# Designing a minibinder around a tryptophan

A tryptophan sits on a strand of our target, subunit E of the V-type proton ATPase from Chlamydia trachomatis serovar L2. That strand and the nearby helices form the site for a 74-residue minibinder.

The target sequence: MADLSAQDKLKQICDALREETLKPAEEEAGSIVHNAREQAKRIVEEAKEEAQRIIRSAEETADQTLKKGEAALVQAGKRSLENLKQAVETKIFRESLGEWLDHVATDPEVSAKLVQALVQAVDAQGISGNLSAYIGKHVSARAVNEALGKEITSKLKEKGVSVGKFSGGAQLKVEERNWVLDMSSEVLLDLLTRFLQKDFREMIFQSC

The starting binder: SHHGAEIERVERTPESMEISAYFPRIGGSMTARFDMNGELMEARIIPNEDGRIPDLREAEEMARILLRVHYELQ

Backbone model:
């Protein structure tokens, strides 16, 4: 057809230019957009995986914290029960030993031997004169003085023992120094409780 | 540490201070009560676990240490 217009030839040239220049550029732009979308998908997927790892790590930490808290509570309960057991054992032991010690320490002969021991200990240090001896409030001073004899009573300021404010045992005061050597039943009970409680625990709980 | 004394108790009243201590090197205990001027009102000496009573020199050392502790706690 020889009647093709100049408009048809211009369109044919423009179409050829579009295919050789514009189409490759459109395909390159499409590839850039496709690659950016693929990269965006990978970023989102990696972020989701990281979020899941963080959540799992937090759950593991929470579980470990709960387990540690439960173990700590169990240990606190065990310590509280052991403390209560020891308090009950100490109270029963101390009461029984205290009753025995009060019986023994209110004996005038025992009181006399304690006073004698204290006076002899002080005398070995070269102290003479102003010594005052005290015995338990339920002990006969007369009976103790008779048991001591004049060798010991002559070394005392009052030539004999006086009644103290404690239930049993003895105290010796060095008057010039205001020192009191204390072997009262209360002190002896504390001393024996500490000593025997250690051995009692070993005998009852370790040897059974 | 307080000059070789293990302080077990300090009790204050308006008129006095009472200090209880164990002395590991000597092996004894003392409870000393001081007035507000720092004078020793009373010292109770307690036998050790072996029943040994501190001798006079040991008791003087214990008292001097507790007097020093009293001054430091004021």
């Amino acid at each position: 057809m020889a009647d093709l217009s100049a408009q048809d030839k211009l369109k044919q040239i423009c179409d050829a230019l579009r295919e050789e220049t514009l189409k490759p550029a459109e395909e390159e732009a499409g590839s850039i957009v496709h690659n950016a979308r693929e990269q965006a998908k990978r970023i989102v997927e990696e972020a989701k995986e990281e979020a899941q790892r963080i959540i799992r790590s937090a759950e593991e930490t929470a579980d470990q914290t709960l387990k540690k808290g439960e173990a700590a509570l169990v240990q606190a309960g065990k310590r509280s029960l052991e403390n209560l057991k020891q308090a009950v054992e100490t109270k029963i032991f101390r009461e029984s030993l205290g009753e025995w010690l009060d019986h023994v320490a209110t004996d005038p002969e025992v009181s006399a031997k304690l006073v004698q021991a204290l006076v002899q200990a002080v005398d070995a240090q070269g102290i003479s004169g102003n010594l005052s001896a005290y015995i338990g409030k339920h002990v006969s001073a007369r009976a103790v003085n008779e048991a001591l004899g004049k060798e010991i009573t002559s070394k005392l300021k009052e030539k004999g023992v006086s009644v103290g404010k404690f239930s049993g045992g003895a105290q010796l005061k060095v008057e010039e120094r205001n020192w009191v050597l204390d072997m009262s039943s209360e002190v002896l009970l504390d001393l024996l409780t500490r000593f025997l409680q250690k051995d009692f625990r070993e005998m009852i709980f370790q040897s059974c | 540490s307080h000059h070789g004394a293990e302080i077990e108790r300090v009790e204050r009243t308006p008129e006095s201070m009472e200090i209880s201590a164990y002395f590991p090197r000597i092996g004894g205990s003392m409870t000393a009560r001081f007035d507000m001027n720092g004078e020793l009102m009373e010292a109770r000496i307690i036998p050790n676990e072996d029943g040994r009573i501190p001798d006079l020199r040991e008791a003087e050392e214990m008292a001097r240490i507790l007097l020093r502790v009293h001054y430091e706690l004021q």

Nothing here is measured in a lab: both the structures and the effects are computed. We compare each mutant with the best design so far, called the reference. Residues numbered above 100, such as our tryptophan, W179, are the target's, and all others named are the binder's.

## Mutant 1

We begin with L to E at position 56, in the binder's first helix. The starting design cannot be placed reliably on the target, so the leucine's contacts are unknown.

What this mutation does, basically, is boost predicted binding greatly, and the mutant becomes the reference. E56 lies against W179 and forms a salt bridge with R177, which may help settle the binder in place.

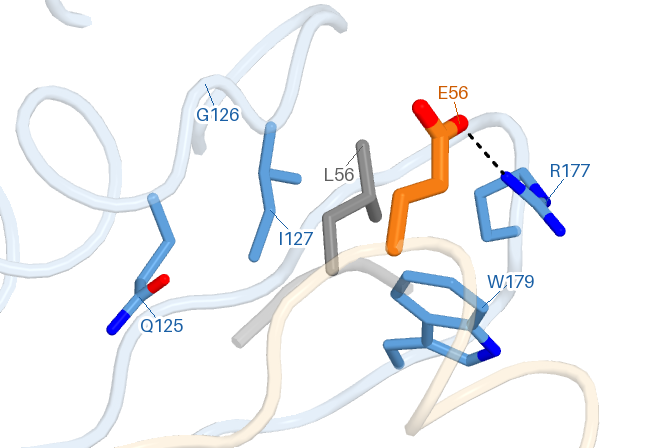
L to E at position 56 near R177 and W179, with the old side chain gray, the new one orange and target residues blue. In every panel, a dashed line is a polar contact in that particular model; the description keeps to bonds found in a majority of the models.

## Mutant 2

Now we combine N to L at position 48, E to D at 49, E back to L at 56 and A to Q at 63. N48 and A63 have no steady partners, E49 grazes F195, and E56 meets R177 and W179.

After these mutations, the predicted affinity is much higher, and all four carry forward. In the loop, L48 brushes L191 and D49 forms a salt bridge with R194. In the helix, Q63 hydrogen-bonds to W179, while L56 rests on I127 and W179 and has a backbone hydrogen bond with Q125. The new polar pairings may help, though no mutation can take the credit alone.

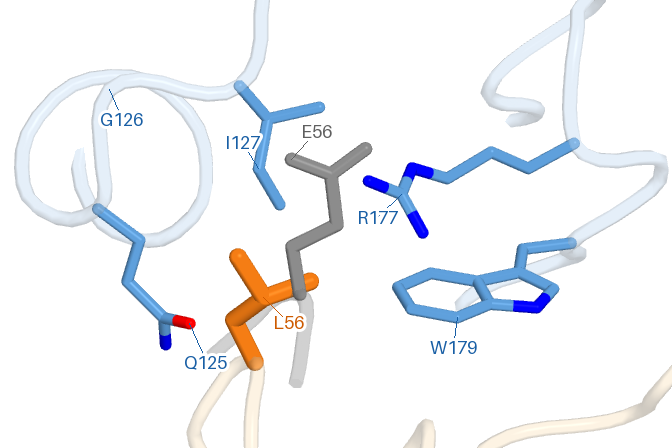
E to L at position 56, with Q125, I127, R177 and W179.

## Mutant 3

Here we have D to E at position 49, D to H at 55, L to Y at 56 and Q to I at 63. In the reference, D49 pairs with R194, D55 skims Q125, and L56 and Q63 both contact W179.

The modelled effect on binding is neutral, so the reference stays. Salt bridges from position 49 to R194 and from E60 to R177 disappear, while Y56 hydrogen-bonds to R177 and H55 leans on Q125. Gains and losses may cancel.

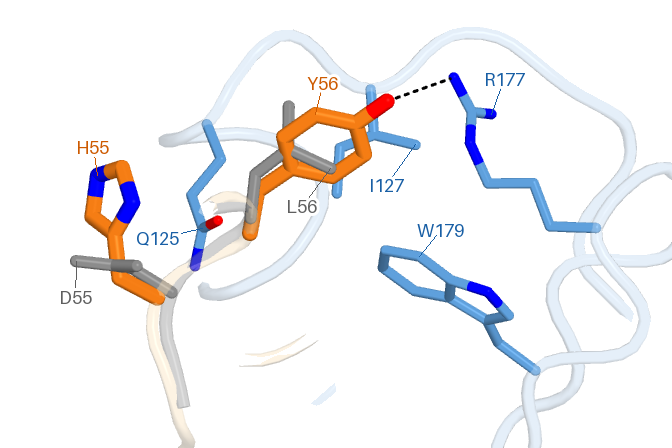
L to Y at position 56 and D to H at 55, with Q125, I127, R177 and W179.

## Mutant 4

Take D to T at position 55, a loop residue in faint contact with Q125.

This mutation is expected to leave binding as is, and is not kept. Threonine meets Q125 just as lightly, suggesting that the negative charge here contributes little.

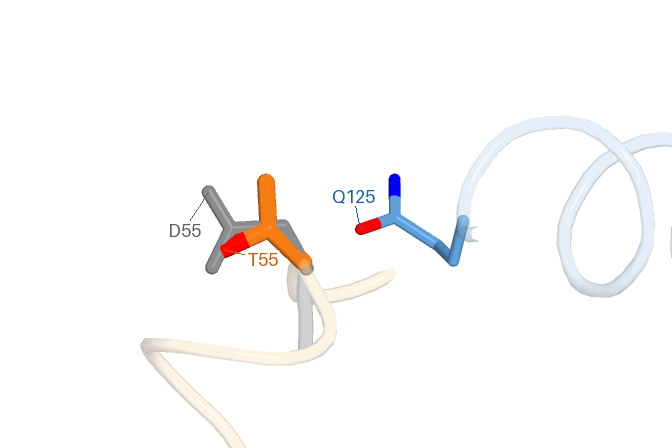
D to T at position 55, beside Q125.

## Mutant 5

On the binder's fourth strand come M to N at position 41, A to N at 43 and R to N at 44, with D to F at loop position 49. M41 grazes N178, and A43 pairs backbone to backbone with N178 and V180. R44 and D49 form salt bridges with D182 and R194, respectively.

With these mutations, the binder is expected to bind far less tightly. The backbone pairing survives, but both salt bridges go, and F49 lies against L191, L192 and F195. Lost charge pairs, or crowding where N43 now meets W179, could be responsible.

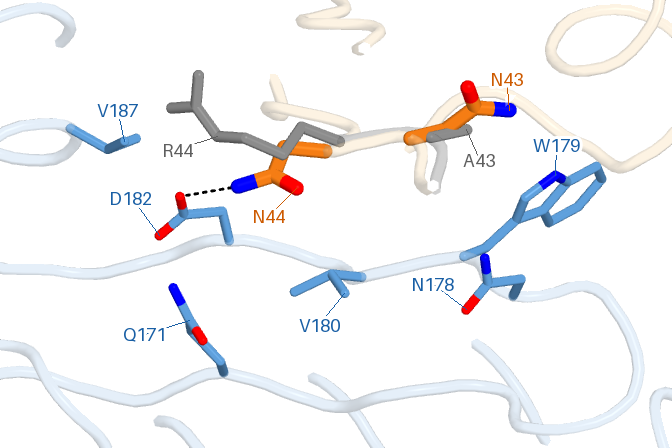
A to N at position 43 and R to N at 44, with N178, W179, V180 and D182.

## Mutant 6

On the same strand, consider I to H at position 45. The isoleucine sits against W179 and L181, with its backbone bonded to those of V180 and D182.

What this does is reduce predicted binding slightly. Histidine keeps the same partners, but its polar ring probably suits this greasy patch less well.

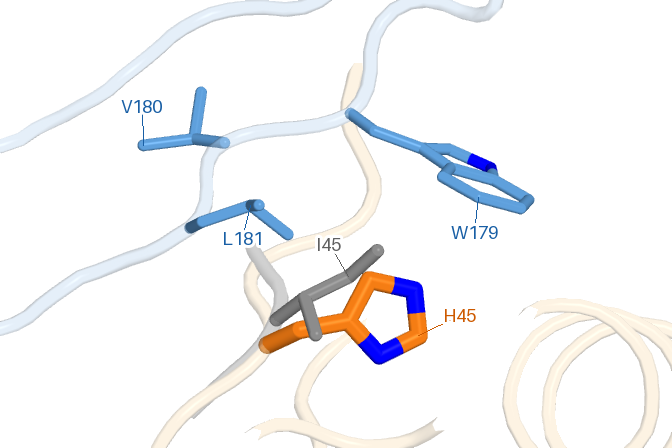
I to H at position 45, with W179, V180 and L181.

## Mutant 7

Next are A to T at position 43 and E to D at 60. A43 pairs with the target's strand, while E60, in the helix, touches W179 and forms a salt bridge with R177.

After these mutations, the computed affinity is lower. D60 keeps both partners, and T43 now presses on W179. The hydrogen bonds from Q63 to W179 and L40 to N178 vanish, as does R44's salt bridge. Either the branched threonine or the shorter acid might shift the fit.

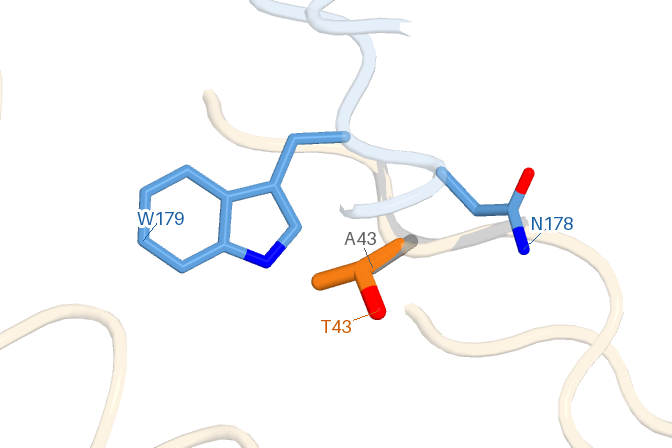
A to T at position 43, with N178 and W179.

## Mutant 8

This mutant has L to A at position 48 and L to K at 56. L48 only skims L191, whereas L56 covers I127 and W179.

Judged against the reference, the predicted effect is neutral, and neither mutation is kept. K56 gives up that packing and brings a positive charge near R177, yet still has a backbone hydrogen bond with Q125. Perhaps the backbone matters more here than the side chain.

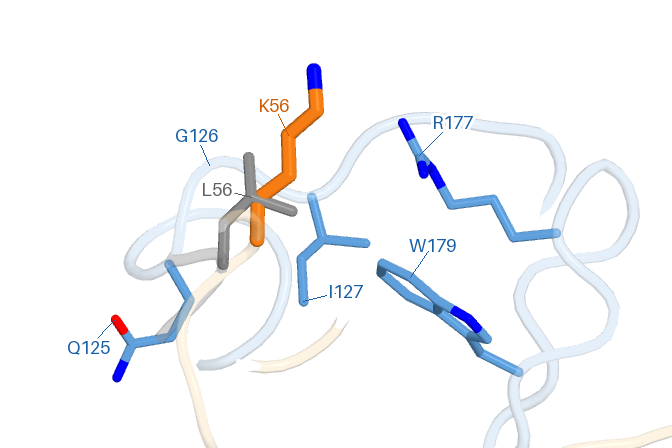
L to K at position 56, with Q125, I127, R177 and W179.

## Mutant 9

Now G to E at position 4 accompanies D to T at 55. G4, in a loop, has no lasting target contact, and D55 grazes Q125.

The pair is expected to leave binding unchanged, so the reference holds. E4 finds no partner and T55 stays in light contact, which probably explains the indifference.

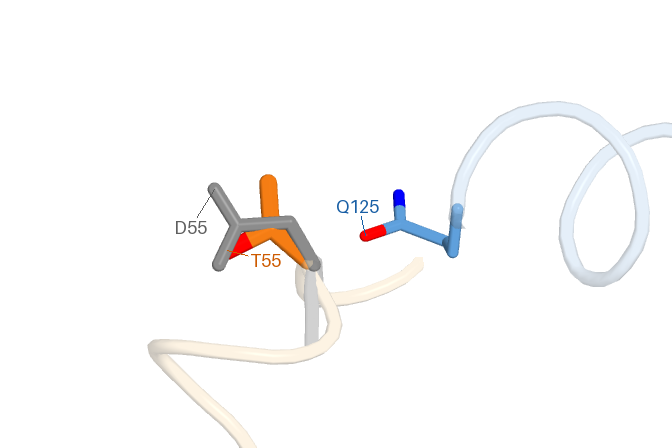
D to T at position 55, next to Q125.

## Mutant 10

Two loop leucines change: L to N at position 40 and L to I at 48. L40 has a backbone hydrogen bond with N178, and L48 brushes L191.

With these mutations, the binder is expected to bind much less tightly. Both new residues keep those contacts, so the local picture does not explain it. Elsewhere, R44 loses its salt bridge, and I46 and P47 loosen from V187 and L191, hinting at a wider shift.

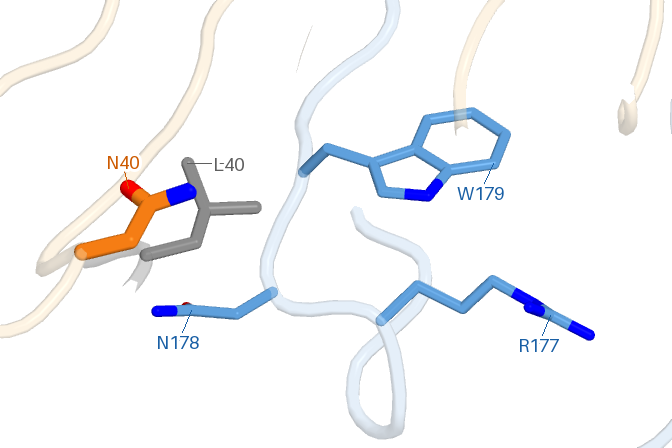
L to N at position 40, with R177, N178 and W179.

## Mutant 11

Back in the helix, we have A to M at position 59, where the alanine rests against W179.

What this does, basically, is leave predicted binding as it was, and alanine stays. Methionine also lies on the ring, so there seems to be room for extra bulk but no reward.

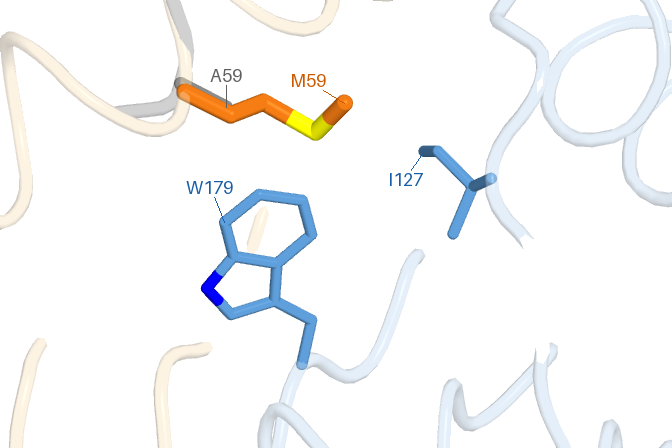
A to M at position 59, with I127 and W179.

## Mutant 12

Consider D to L at position 55 with L to S at 56. D55 skims Q125, while L56 bonds to it through the backbone and contacts I127 and W179.

After both mutations, the predicted affinity is about the same, and the reference stands. Even small, polar serine keeps leucine's partners, again suggesting that position 56 is tolerant in this reference.

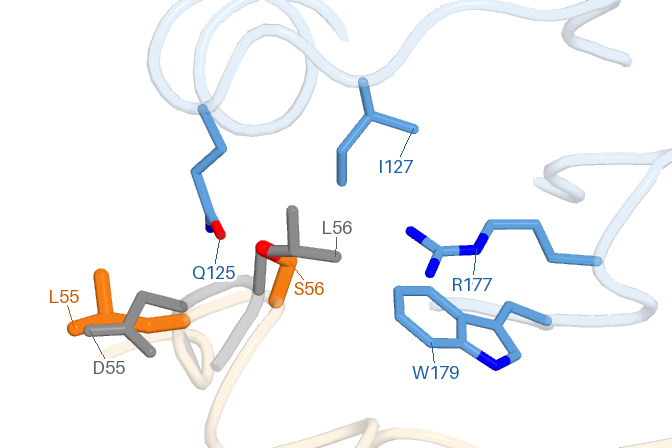
L to S at position 56 and D to L at 55, with Q125, I127, R177 and W179.

## Mutant 13

We combine L to D at position 40, A to L at 43, I to R at 46 and Q to M at 63. L40 and A43 make backbone bonds to the target's strand, I46 leans on V187, and Q63 hydrogen-bonds to W179.

The modelled effect on binding is a reduction. R46 gains a salt bridge with D190, but D40 loses N178, and M63 touches W179 without the hydrogen bond. L43 also reaches W179, so crowding is again a possible cause among several.

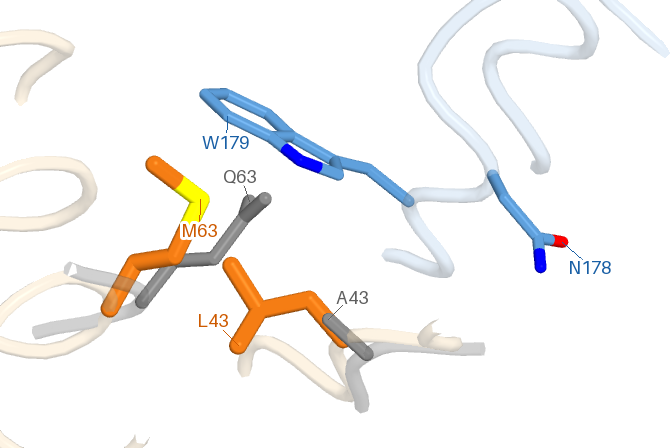
A to L at position 43 and Q to M at 63, with N178 and W179.

## Mutant 14

Here come P to Y at position 47, I to M at 53, D to Q at 55 and Q to W at 63. P47 nestles against M183 and L191, and I53 lightly meets L118, A121, L181 and M183. D55 grazes Q125, and Q63 bonds to W179.

This set is expected to weaken binding greatly. The binder can no longer be placed reliably, leaving no contacts to interpret. The large aromatics may not fit, or the loop may need proline's stiffness.

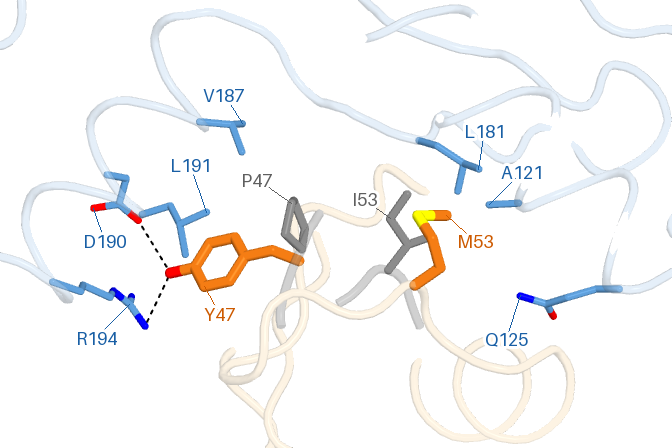
P to Y at position 47 and I to M at 53, with A121, Q125, L181 and L191.

## Mutant 15

Now take I to P at position 46, just past the fourth strand, with D to T at 55. I46 rests on V187, and D55 brushes Q125.

With these mutations, the binder is expected to bind slightly more tightly, and this becomes the reference. P46 only skims D182 and V187, and R44 loses its salt bridge, but T55 settles against Q125 and I53 against L118 and A121. Since T55 alone is neutral, proline probably makes the difference, perhaps by stiffening the loop.

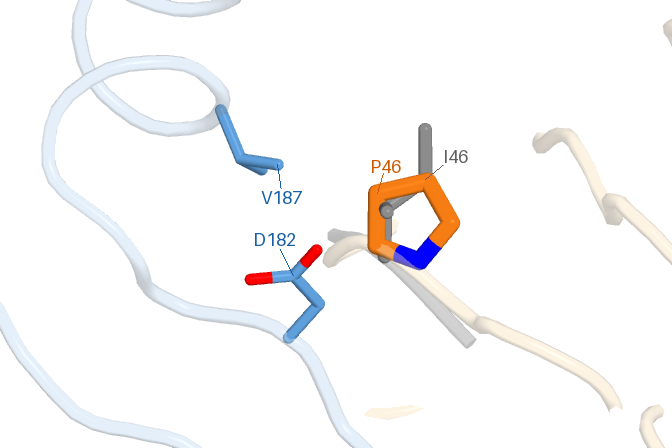
I to P at position 46, with D182 and V187.

## Mutant 16

We turn to E to H at position 42, a strand residue lying against V180.

What this does is leave predicted binding about where it was, so glutamate stays. H42 merely grazes N178, R44 regains its salt bridge with D182, and P47 slips off L191. These shifts may be minor, or may offset each other.

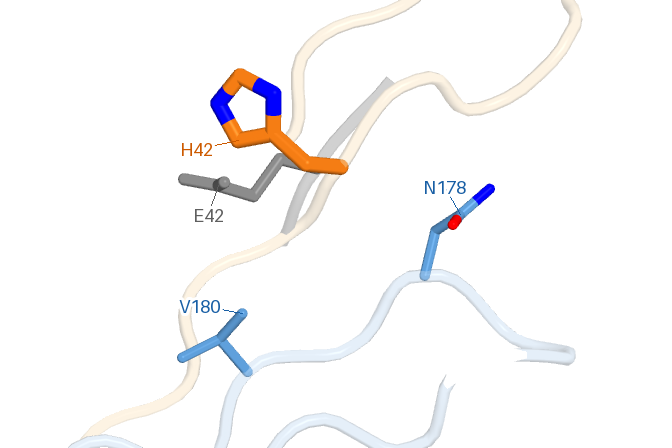
E to H at position 42, with N178 and V180.

## What this target wants

The best design overall is mutant 15: SHHGAEIERVERTPESMEISAYFPRIGGSMTARFDMNGELMEARIPPLDDGRIPTLREAEEMQRILLRVHYELQ

It differs from the start by P46, L48, D49, T55 and Q63, and is predicted to bind far better, with a confidently modelled interface.

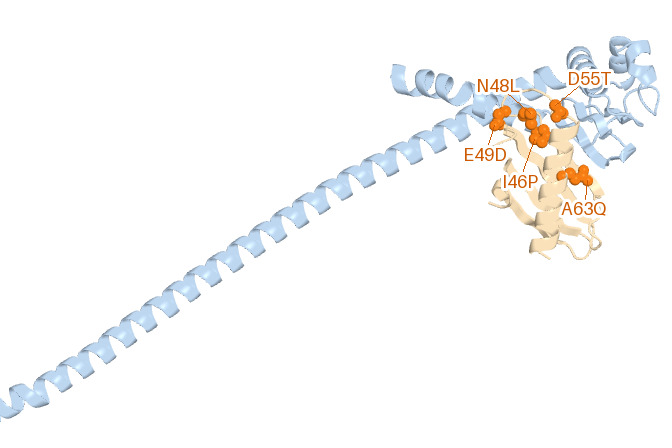
The whole final complex, with the target pale blue, the binder pale orange and side chains that differ from the start as orange spheres.

The predictions favor a binder strand that pairs with the target's N178, V180 and D182 through the backbones of positions 43 and 45, with a small alanine at 43 and a hydrophobic isoleucine at 45. They favor surrounding W179 with L56, A59, E60 and Q63, the glutamate also pairing with R177. In the loop, P47 and I53 cover hydrophobic patches, D49 meets R194, and proline appears useful at 46. Positions 53, 54 and 56 hold Q125 through backbone hydrogen bonds.

Side chains at 55, 56 and 59 can vary once this interface is established, and no single salt bridge looks indispensable. The predictions lean slightly against histidine at 45. They also disfavor designs with larger residues at 43, polar replacements for L40, or aromatics at both 47 and 63, though each of those cautions rests on mutants carrying several mutations.